# Side-chain swaps in a minibinder against a SnoaL-like protein

A helical methionine stands out in the target's binding site, where its flexible, nonpolar side chain meets several parts of a 65-residue minibinder at once. The target is a SnoaL-like domain-containing protein from Pseudomonadota. All structures and outcomes described here are computed, and none has been tested in the laboratory.

Target sequence: MFRDRALESPMSNPAIAIPNLLYRYAQHIDAGEFTEAATLFQFGHIRLGPNQILTEPKDIEAMWRSMVRTYSDGTCRTRHLITNPIIELSEDESEASVSSSWTVIQQTESFPLAVVASGRYQDTVFLHQQRWWFREKAYLGIDLIGDMSADLVSRGAG

Starting binder: MSDKVKELKESLKQEILEQYPGVTDADAQKLVDMAAGSLDPEERAELVAKYPDAAQGARLSFFVK

Predicted starting complex, target first:
Amino acid sequence: MFRDRALESPMSNPAIAIPNLLYRYAQHIDAGEFTEAATLFQFGHIRLGPNQILTEPKDIEAMWRSMVRTYSDGTCRTRHLITNPIIELSEDESEASVSSSWTVIQQTESFPLAVVASGRYQDTVFLHQQRWWFREKAYLGIDLIGDMSADLVSRGAG
Amino acid sequence: MSDKVKELKESLKQEILEQYPGVTDADAQKLVDMAAGSLDPEERAELVAKYPDAAQGARLSFFVK
């Protein structure tokens, strides 16, 4: 297939736009911008398990505000490194499945930069109104455990 | 909104009780609060010292980011 002039469209190139959606999610979470992260799911949901989903952005935002530690500067002091996205695009290029790895690194005032954990996401994404959105992001748990002591550290441990 | 978060926290608590039989119901609730970042630092230190495996397991099970 000679193609590729259509696949090079700057605004709708799924090879660029889909990874950027994953990276915007990561940036918003790391910055503690949970409202902004939740809007990426306004047409979809987060899956926490086989029978456990959160559909409404307000519930998704509330989950993160309740379960994700933030520091005095309002951020999580983390970097989500989203790596190795494998994208399977639908024939009409309106949907995709994406499997990816995540690795979270963190630095705090009392701890040097360390790998906290690594795991996987399974995502379904779709094109709507010229923009890509999550249909589903599935949290597949932690596969590799790093130094999680910063998440468990008391004030004096540093 | 808060009802969905309560359901998620209750699910984590039940998972802790199932996986770590030596943990009391009251301490399982504290482990959930710790996993959510809402436990006082002195209480957290005592809880981690008392249940090192359950404390790590709670953080691993509910790493929702």
């Amino acid at each position: 297939m000679f193609r590729d002039r259509a696949l090079e469209s700057p605004m709708s190139n799924p090879a660029i736009a889909i990874p950027n959606l994953l990276y915007r999610y990561a940036q918003h979470i790391d910055a503690g911008e949970f409202t902004e992260a939740a809007t990426l799911f306004q047409f979809g949901h987060i899956r926490l398990g086989p029978n456990q989903i959160l559909t409404e952005p307000k519930d998704i935002e509330a989950m993160w505000r309740s379960m994700v530690r933030t520091y005095s500067d309002g951020t999580c002091r983390t970097r989500h490194l989203i790596t190795n996205p494998i994208i399977e695009l639908s024939e009409d290029e309106s949907e995709a499945s994406v499997s990816s790895s995540w690795t979270v690194i963190q630095q705090t005032e009392s701890f040097p930069l360390a790998v906290v954990a690594s795991g996987r996401y399974q995502d379904t994404v779709f094109l709507h109104q010229q923009r890509w959105w999550f249909r589903e992001k599935a949290y597949l748990g932690i596969d590799l455990i790093g130094d999680m002591s910063a998440d468990l550290v008391s004030r004096g441990a540093g | 909104m808060s009802d969905k978060v309560k359901e998620l926290k209750e699910s984590l608590k039940q998972e802790i009780l199932e996986q770590y039989p030596g943990v009391t119901d009251a301490d399982a609730q504290k482990l959930v609060d710790m996993a959510a970042g809402s436990l006082d630092p002195e209480e957290r230190a005592e809880l981690v010292a008392k249940y090192p495996d359950a404390a790590q397991g709670a953080r691993l099970s509910f790493f929702v980011k």

The methionine is the target's M67. The binder approaches the site mainly with its first helix, its fourth helix and its C-terminal tail. Each mutant is built on, and compared with, the best design so far, called the template. Swaps always refer to binder residues.

## K4L and M34H

The binder's K4, in the first helix, lies against the target's L54 and D59, while M34, in the second, has no lasting contact with the target. Together, K4L and M34H are predicted to be unfavorable. The mutant cannot be placed reliably on the target. Losing a positive charge beside D59 may matter, but the two swaps cannot be separated.

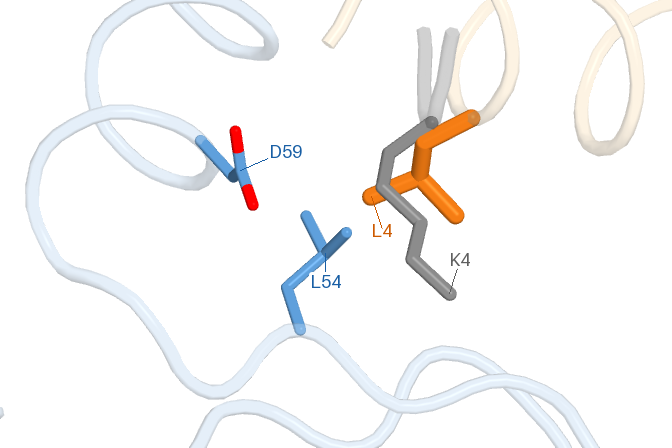
The K4L swap beside the target's L54 and D59, with the old side chain in gray, the new one in orange and target residues in blue. Here and below, any dashes link polar atoms that lie close in one sampled model; the description keeps to bonds found in a majority of the models.

## F62Q

F62, in the binder's fourth helix, rests its ring on the target's M67. If we introduce F62Q, we see looser predicted binding. The model finds no dependable binding position. A polar amide is probably a poor substitute for an aromatic ring against methionine.

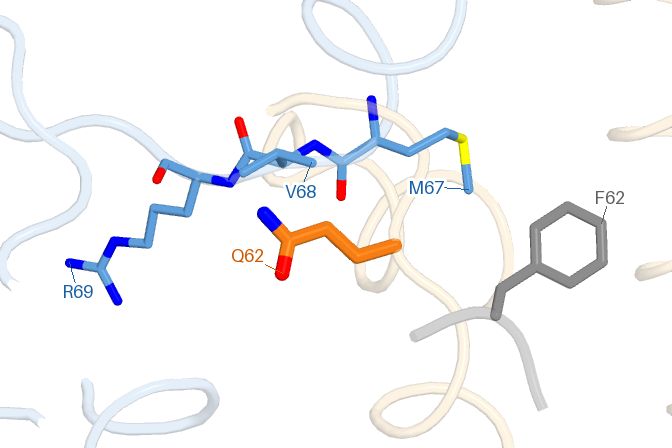
F62Q near the target's M67, V68 and R69, with the mutant overlaid on the template's pose.

## K9I

The binder's K9, in the first helix, hydrogen-bonds to the target's S66 and leans on M67. In silico, the affinity of K9I is on par with the template's, and the swap is not kept. Isoleucine retains M67 but gives up the hydrogen bond, and the binder repositions. Its M1, L12 and E15 reach the target's S66, Q52 and N51 respectively, while A36 leaves M67 and V64 leaves L48. These gains and losses may cancel.

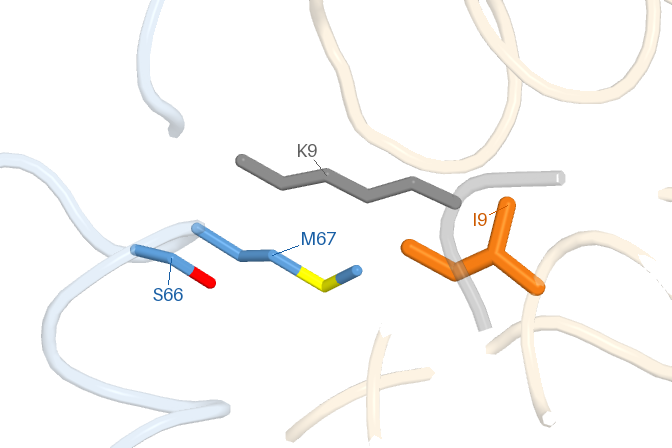
K9I beside the target's S66 and M67.

## S38D

S38 sits in a binder loop and makes no consistent contact with the target. The computed effect of S38D is favorable, and this mutant becomes the template. The aspartate only grazes the target's S66, and the binder's A36 loses its hold on M67. The contacts do not explain the gain.

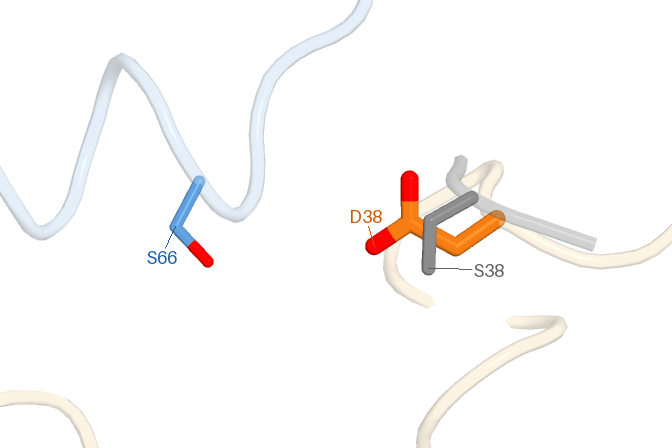
S38D near the target's S66.

## K65R

K65, the binder's last residue, hydrogen-bonds through its backbone to the target's Y25, H80 and Y121, and lies against V68 and H80. With K65R, the model expects tighter binding, so the swap is carried forward. Arginine preserves these contacts and adds a hydrogen bond to the backbone of M67, although the binder's V64 loses a backbone bond to Y139. The longer reach and extra donors of arginine probably account for the new bond and the gain.

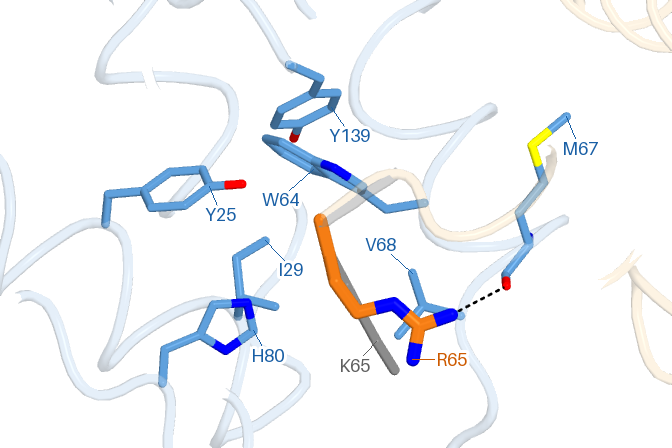
K65R among the target's Y25, W64, M67, V68 and H80.

## F62Q

In the template carrying S38D and K65R, the binder's F62 still touches the target's M67. The predicted affinity of F62Q is about level with this template's, which stays in place. The binder adopts a different pose, in which Q62 meets the target's W102, Y139 and G141 and hydrogen-bonds to the backbones of L48 and G141. The first helix gains contacts with Q52 and N51 while losing others with D59, A62 and L48. New partners may compensate for the missing ring in this arrangement.

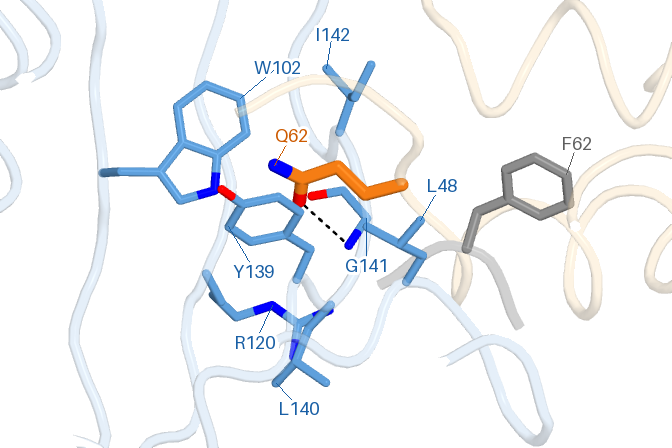
F62Q with the target's L48, W102, Y139 and G141, the earlier binder overlaid on the mutant's pose.

## R44M

R44, in the binder's third helix, touches the target's L152 and hydrogen-bonds to the backbone of V153. R44M comes out as unfavorable in the prediction. Methionine keeps the L152 contact but cannot donate the hydrogen bond, and the binder's R59 loses contact with M148. Nonpolar contact alone seems insufficient here.

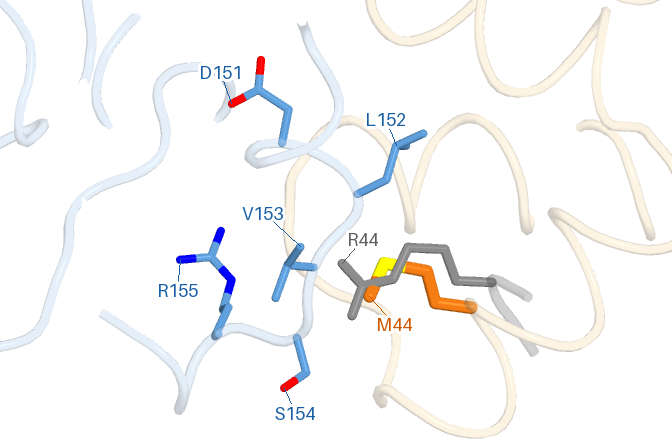
R44M beside the target's L152, V153 and neighboring residues.

## A36S and V64I

The binder's A36, in the second helix, brushes the target's S66. V64, in the tail, nestles among L48, M63, M67 and Y139 and makes a backbone hydrogen bond to W64. If we introduce A36S and V64I, predicted binding tightens, and both enter the template.

S36 remains marginal, and I64 keeps the same nonpolar neighbors without the W64 bond. The binder's R44 also comes near the target's R69, a like charge. Nothing here clearly explains the gain, and neither swap can take sole credit.

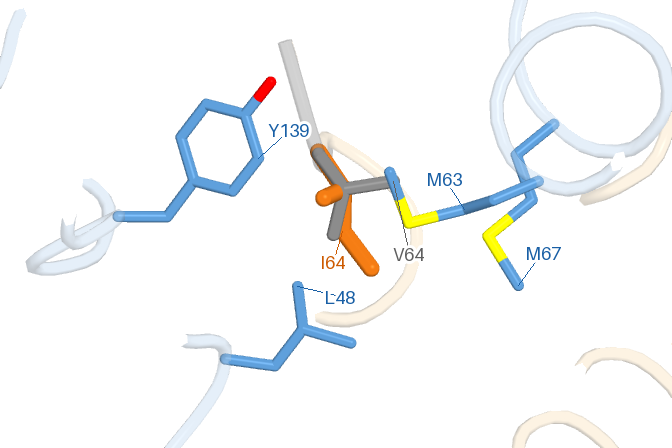
V64I among the target's L48, M63, M67 and Y139.

## F62Q

With A36S and V64I in place, the binder's F62 again lies on the target's M67. In silico, F62Q falls far below the template in affinity. Glutamine hydrogen-bonds to the backbone of the target's R69 instead, while the binder's F63 loses A117 and R65 loses its bond to M67. The ring may help to seat the tail as well as to cover the methionine.

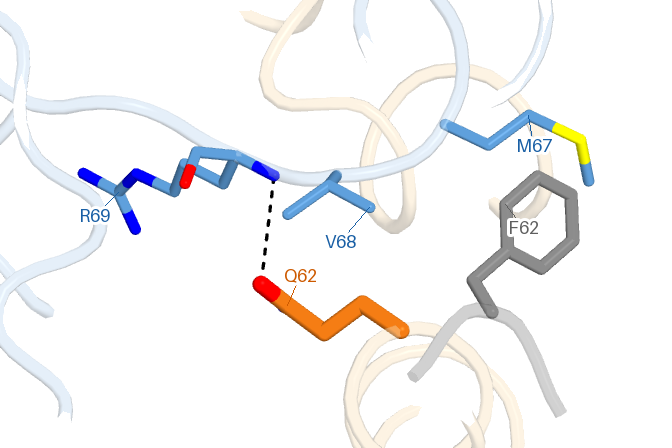
F62Q near the target's M67, V68 and R69, the earlier binder overlaid on the mutant's pose.

## L60V and I64V

The binder's L60, in the fourth helix, contacts the target's I142, I145 and M148, and I64 contacts L48, M63, M67 and Y139. L60V and I64V together have essentially no predicted effect and are not retained. V60 no longer reaches M148, whereas V64 keeps all of isoleucine's partners. Both patches appear to tolerate a slightly smaller aliphatic side chain.

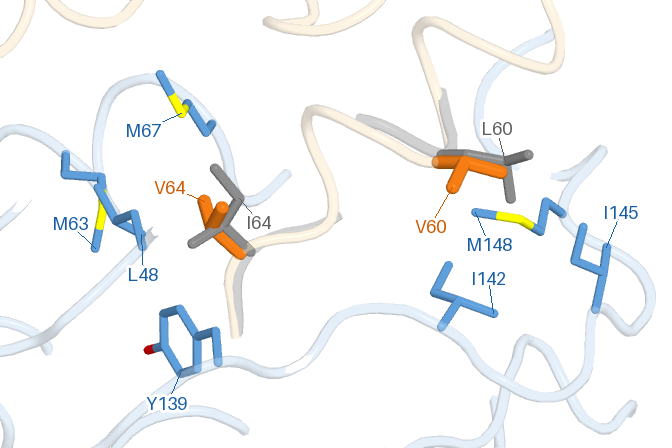
L60V and I64V with the target's L48, M63, M67, Y139, I142, I145 and M148.

## L12K

L12, in the binder's first helix, only just reaches the target's M67. Introducing L12K gives tighter modelled binding, and this mutant is the new template. Lysine now rests properly against M67. Its long hydrocarbon stem plausibly covers the methionine while leaving the charged tip in water.

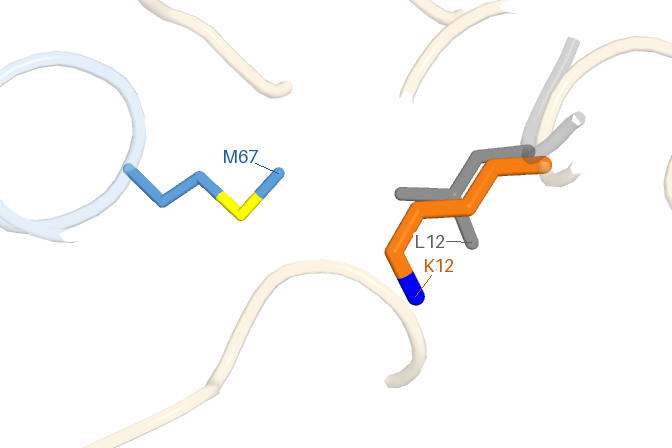
L12K beside the target's M67.

## R44Y

In this template, the binder's R44 only skims the target's D151, L152, S154 and A157. The computed affinity of R44Y declines relative to the template. Tyrosine makes only faint contact with L152. The binder's G37 gains a backbone hydrogen bond with R155 and R65 a salt bridge with D151, but R59 and L60 both lose M148. Since R44M also disturbs contact with M148, the arginine may help indirectly, by keeping the fourth helix in position.

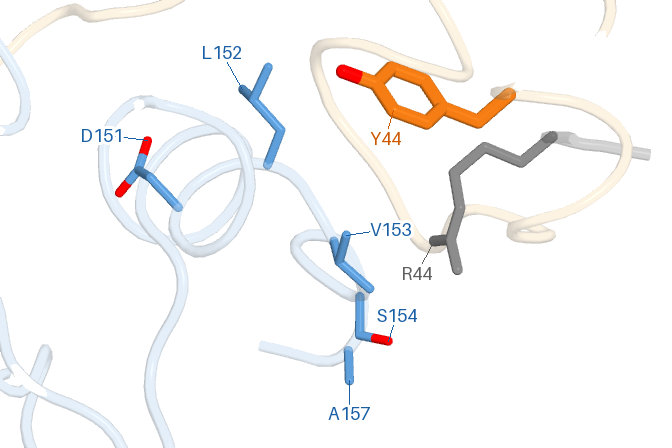
R44Y near the target's D151, L152, S154 and A157.

## R59I

The binder's R59, in the fourth helix, forms a salt bridge with the target's D151, hydrogen-bonds to the backbone of M148 and touches L152. The model rates R59I as unfavorable. Only the L152 contact survives. Isoleucine has neither a charge nor a side-chain donor, which probably explains the loss.

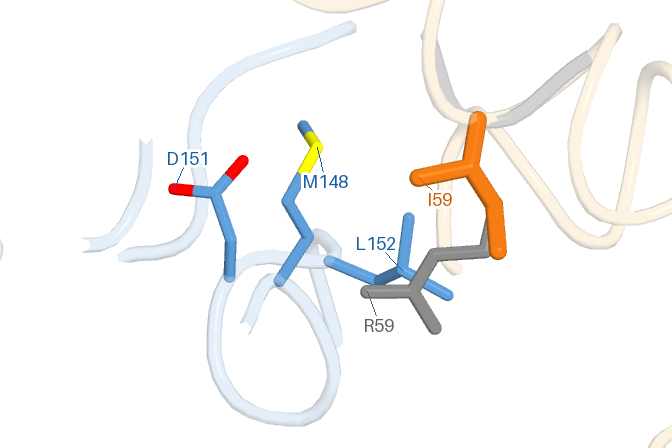
R59I with the target's M148, D151 and L152.

## L8F and R59L

L8, in the binder's first helix, fits against the target's L48, M63 and M67, and R59 engages M148, D151 and L152. If we introduce L8F and R59L, we see much looser predicted binding. F8 loses M63 and L59 keeps only L152, although the binder's K9 gains contact with M67. Leucine lacks the same polar interactions as isoleucine at position 59. The larger drop hints that the ring at position 8 also fits poorly, but L8F is not tested alone.

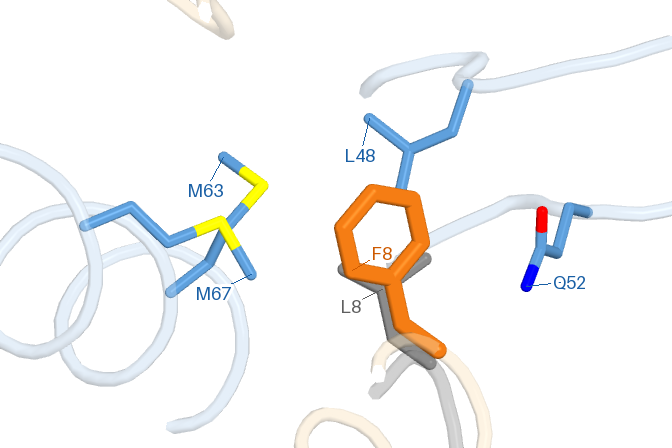
L8F among the target's L48, Q52, M63 and M67.

## I64V

The binder's I64 occupies the patch formed by the target's L48, M63, M67 and Y139. In silico, I64V alone matches the template's affinity, and isoleucine is retained. Valine reaches the same residues, and the binder's K9 picks up M67. The extra carbon of isoleucine seems to matter little in this background, which cautions against crediting V64I for the earlier joint gain.

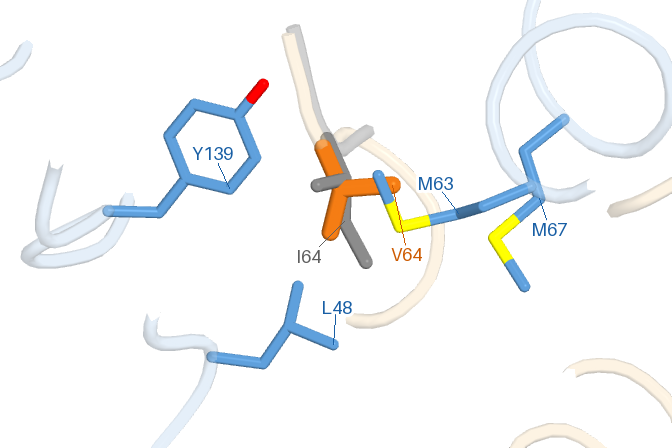
I64V among the target's L48, M63, M67 and Y139.

## F62Q

In the template that includes L12K, the binder's F62 continues to cover the target's M67. Here F62Q is predicted to be strongly unfavorable. The mutant has no trustworthy placement. Across the backgrounds tested, glutamine breaks even only where a rearranged pose gives it other partners, suggesting that the usual arrangement depends on the ring.

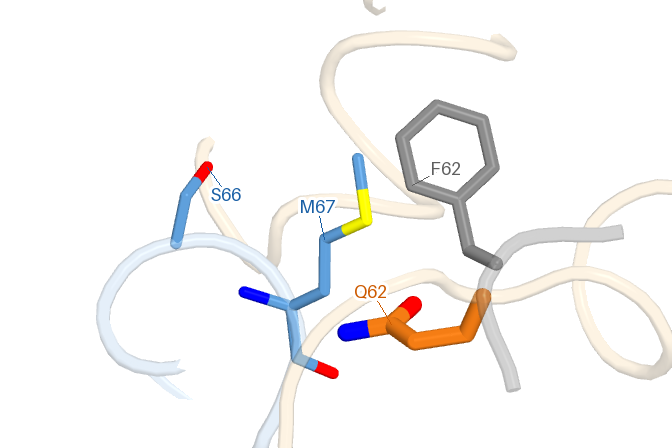
F62Q near the target's S66 and M67, with the mutant overlaid on the template's pose.

## K4S

The binder's K4 runs alongside the target's L54 and D59. With K4S, binding is expected to loosen. Serine touches and hydrogen-bonds to D59 but no longer reaches L54. Elsewhere, the binder's R65 gains a salt bridge with D151 and R59 loses its bond to M148. Lysine probably suits this position by offering both a long stem for the leucine and a positive charge near the aspartate.

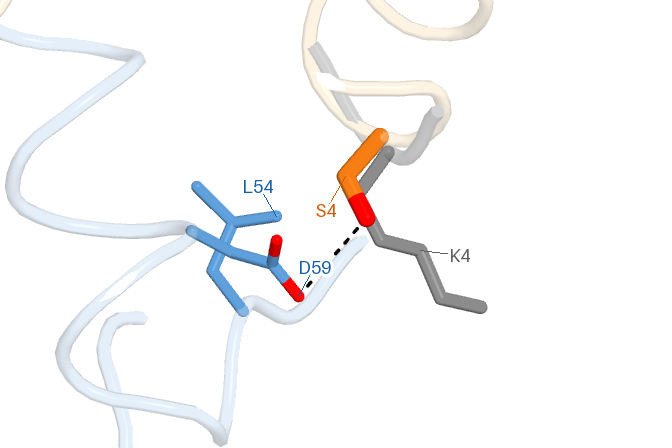
K4S beside the target's L54 and D59.

## V5L and I64Y

The binder's V5, in the first helix, sits against the target's A62 and M63, and I64 against L48, M63, M67 and Y139. The modelled affinity of the V5L and I64Y mutant drops far below the template's. No reliable binding arrangement emerges. Both swaps add bulk near M63, so crowding is plausible, though either could be responsible.

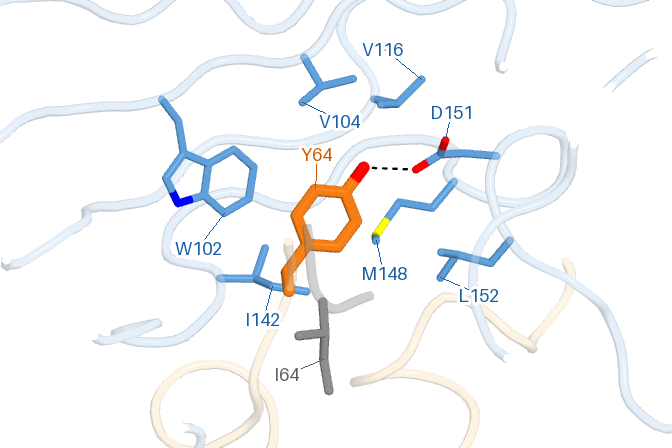
I64Y with the target's W102, V104, V116, I142, M148, D151 and L152.

## What the target asks of a binder

The best design carries L12K, A36S, S38D, V64I and K65R. It is predicted to bind far better than the starting binder, and its interface is modelled with confidence.

Final binder: MSDKVKELKESKKQEILEQYPGVTDADAQKLVDMASGDLDPEERAELVAKYPDAAQGARLSFFIR

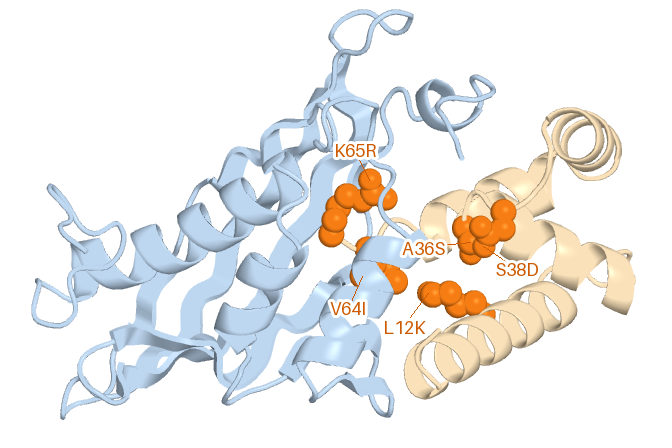
The final complex, with the target in pale blue, the binder in pale orange and side chains that differ from the start as orange spheres.

The predictions favor nonpolar cover around the target's M63 and M67. The binder supplies this through V5, L8, the stem of K12, the ring of F62, and isoleucine or valine at position 64. Its F63 lies among the target's W102, V104, V116, A117, I142 and M148, although no swap tests that position. Beside it, position 60 meets I142 and I145, where leucine and valine both appear acceptable.

Around this core, the predictions favor long, positively charged side chains on the binder: lysine at 4 beside the target's L54 and D59, arginine at 59 for D151 and the M148 backbone, and arginine at 65 for the M67 backbone. The backbone of that last residue also anchors the tail to Y25, H80 and Y121. Arginine at 44 and aspartate at 38 are preferred too, for reasons their direct contacts leave unclear.

The predictions argue against glutamine at 62, serine at 4, and trading the arginines at 44 or 59 for hydrophobic residues. Added bulk at 5, 8 or 64 also warrants caution, though that evidence comes only from paired swaps.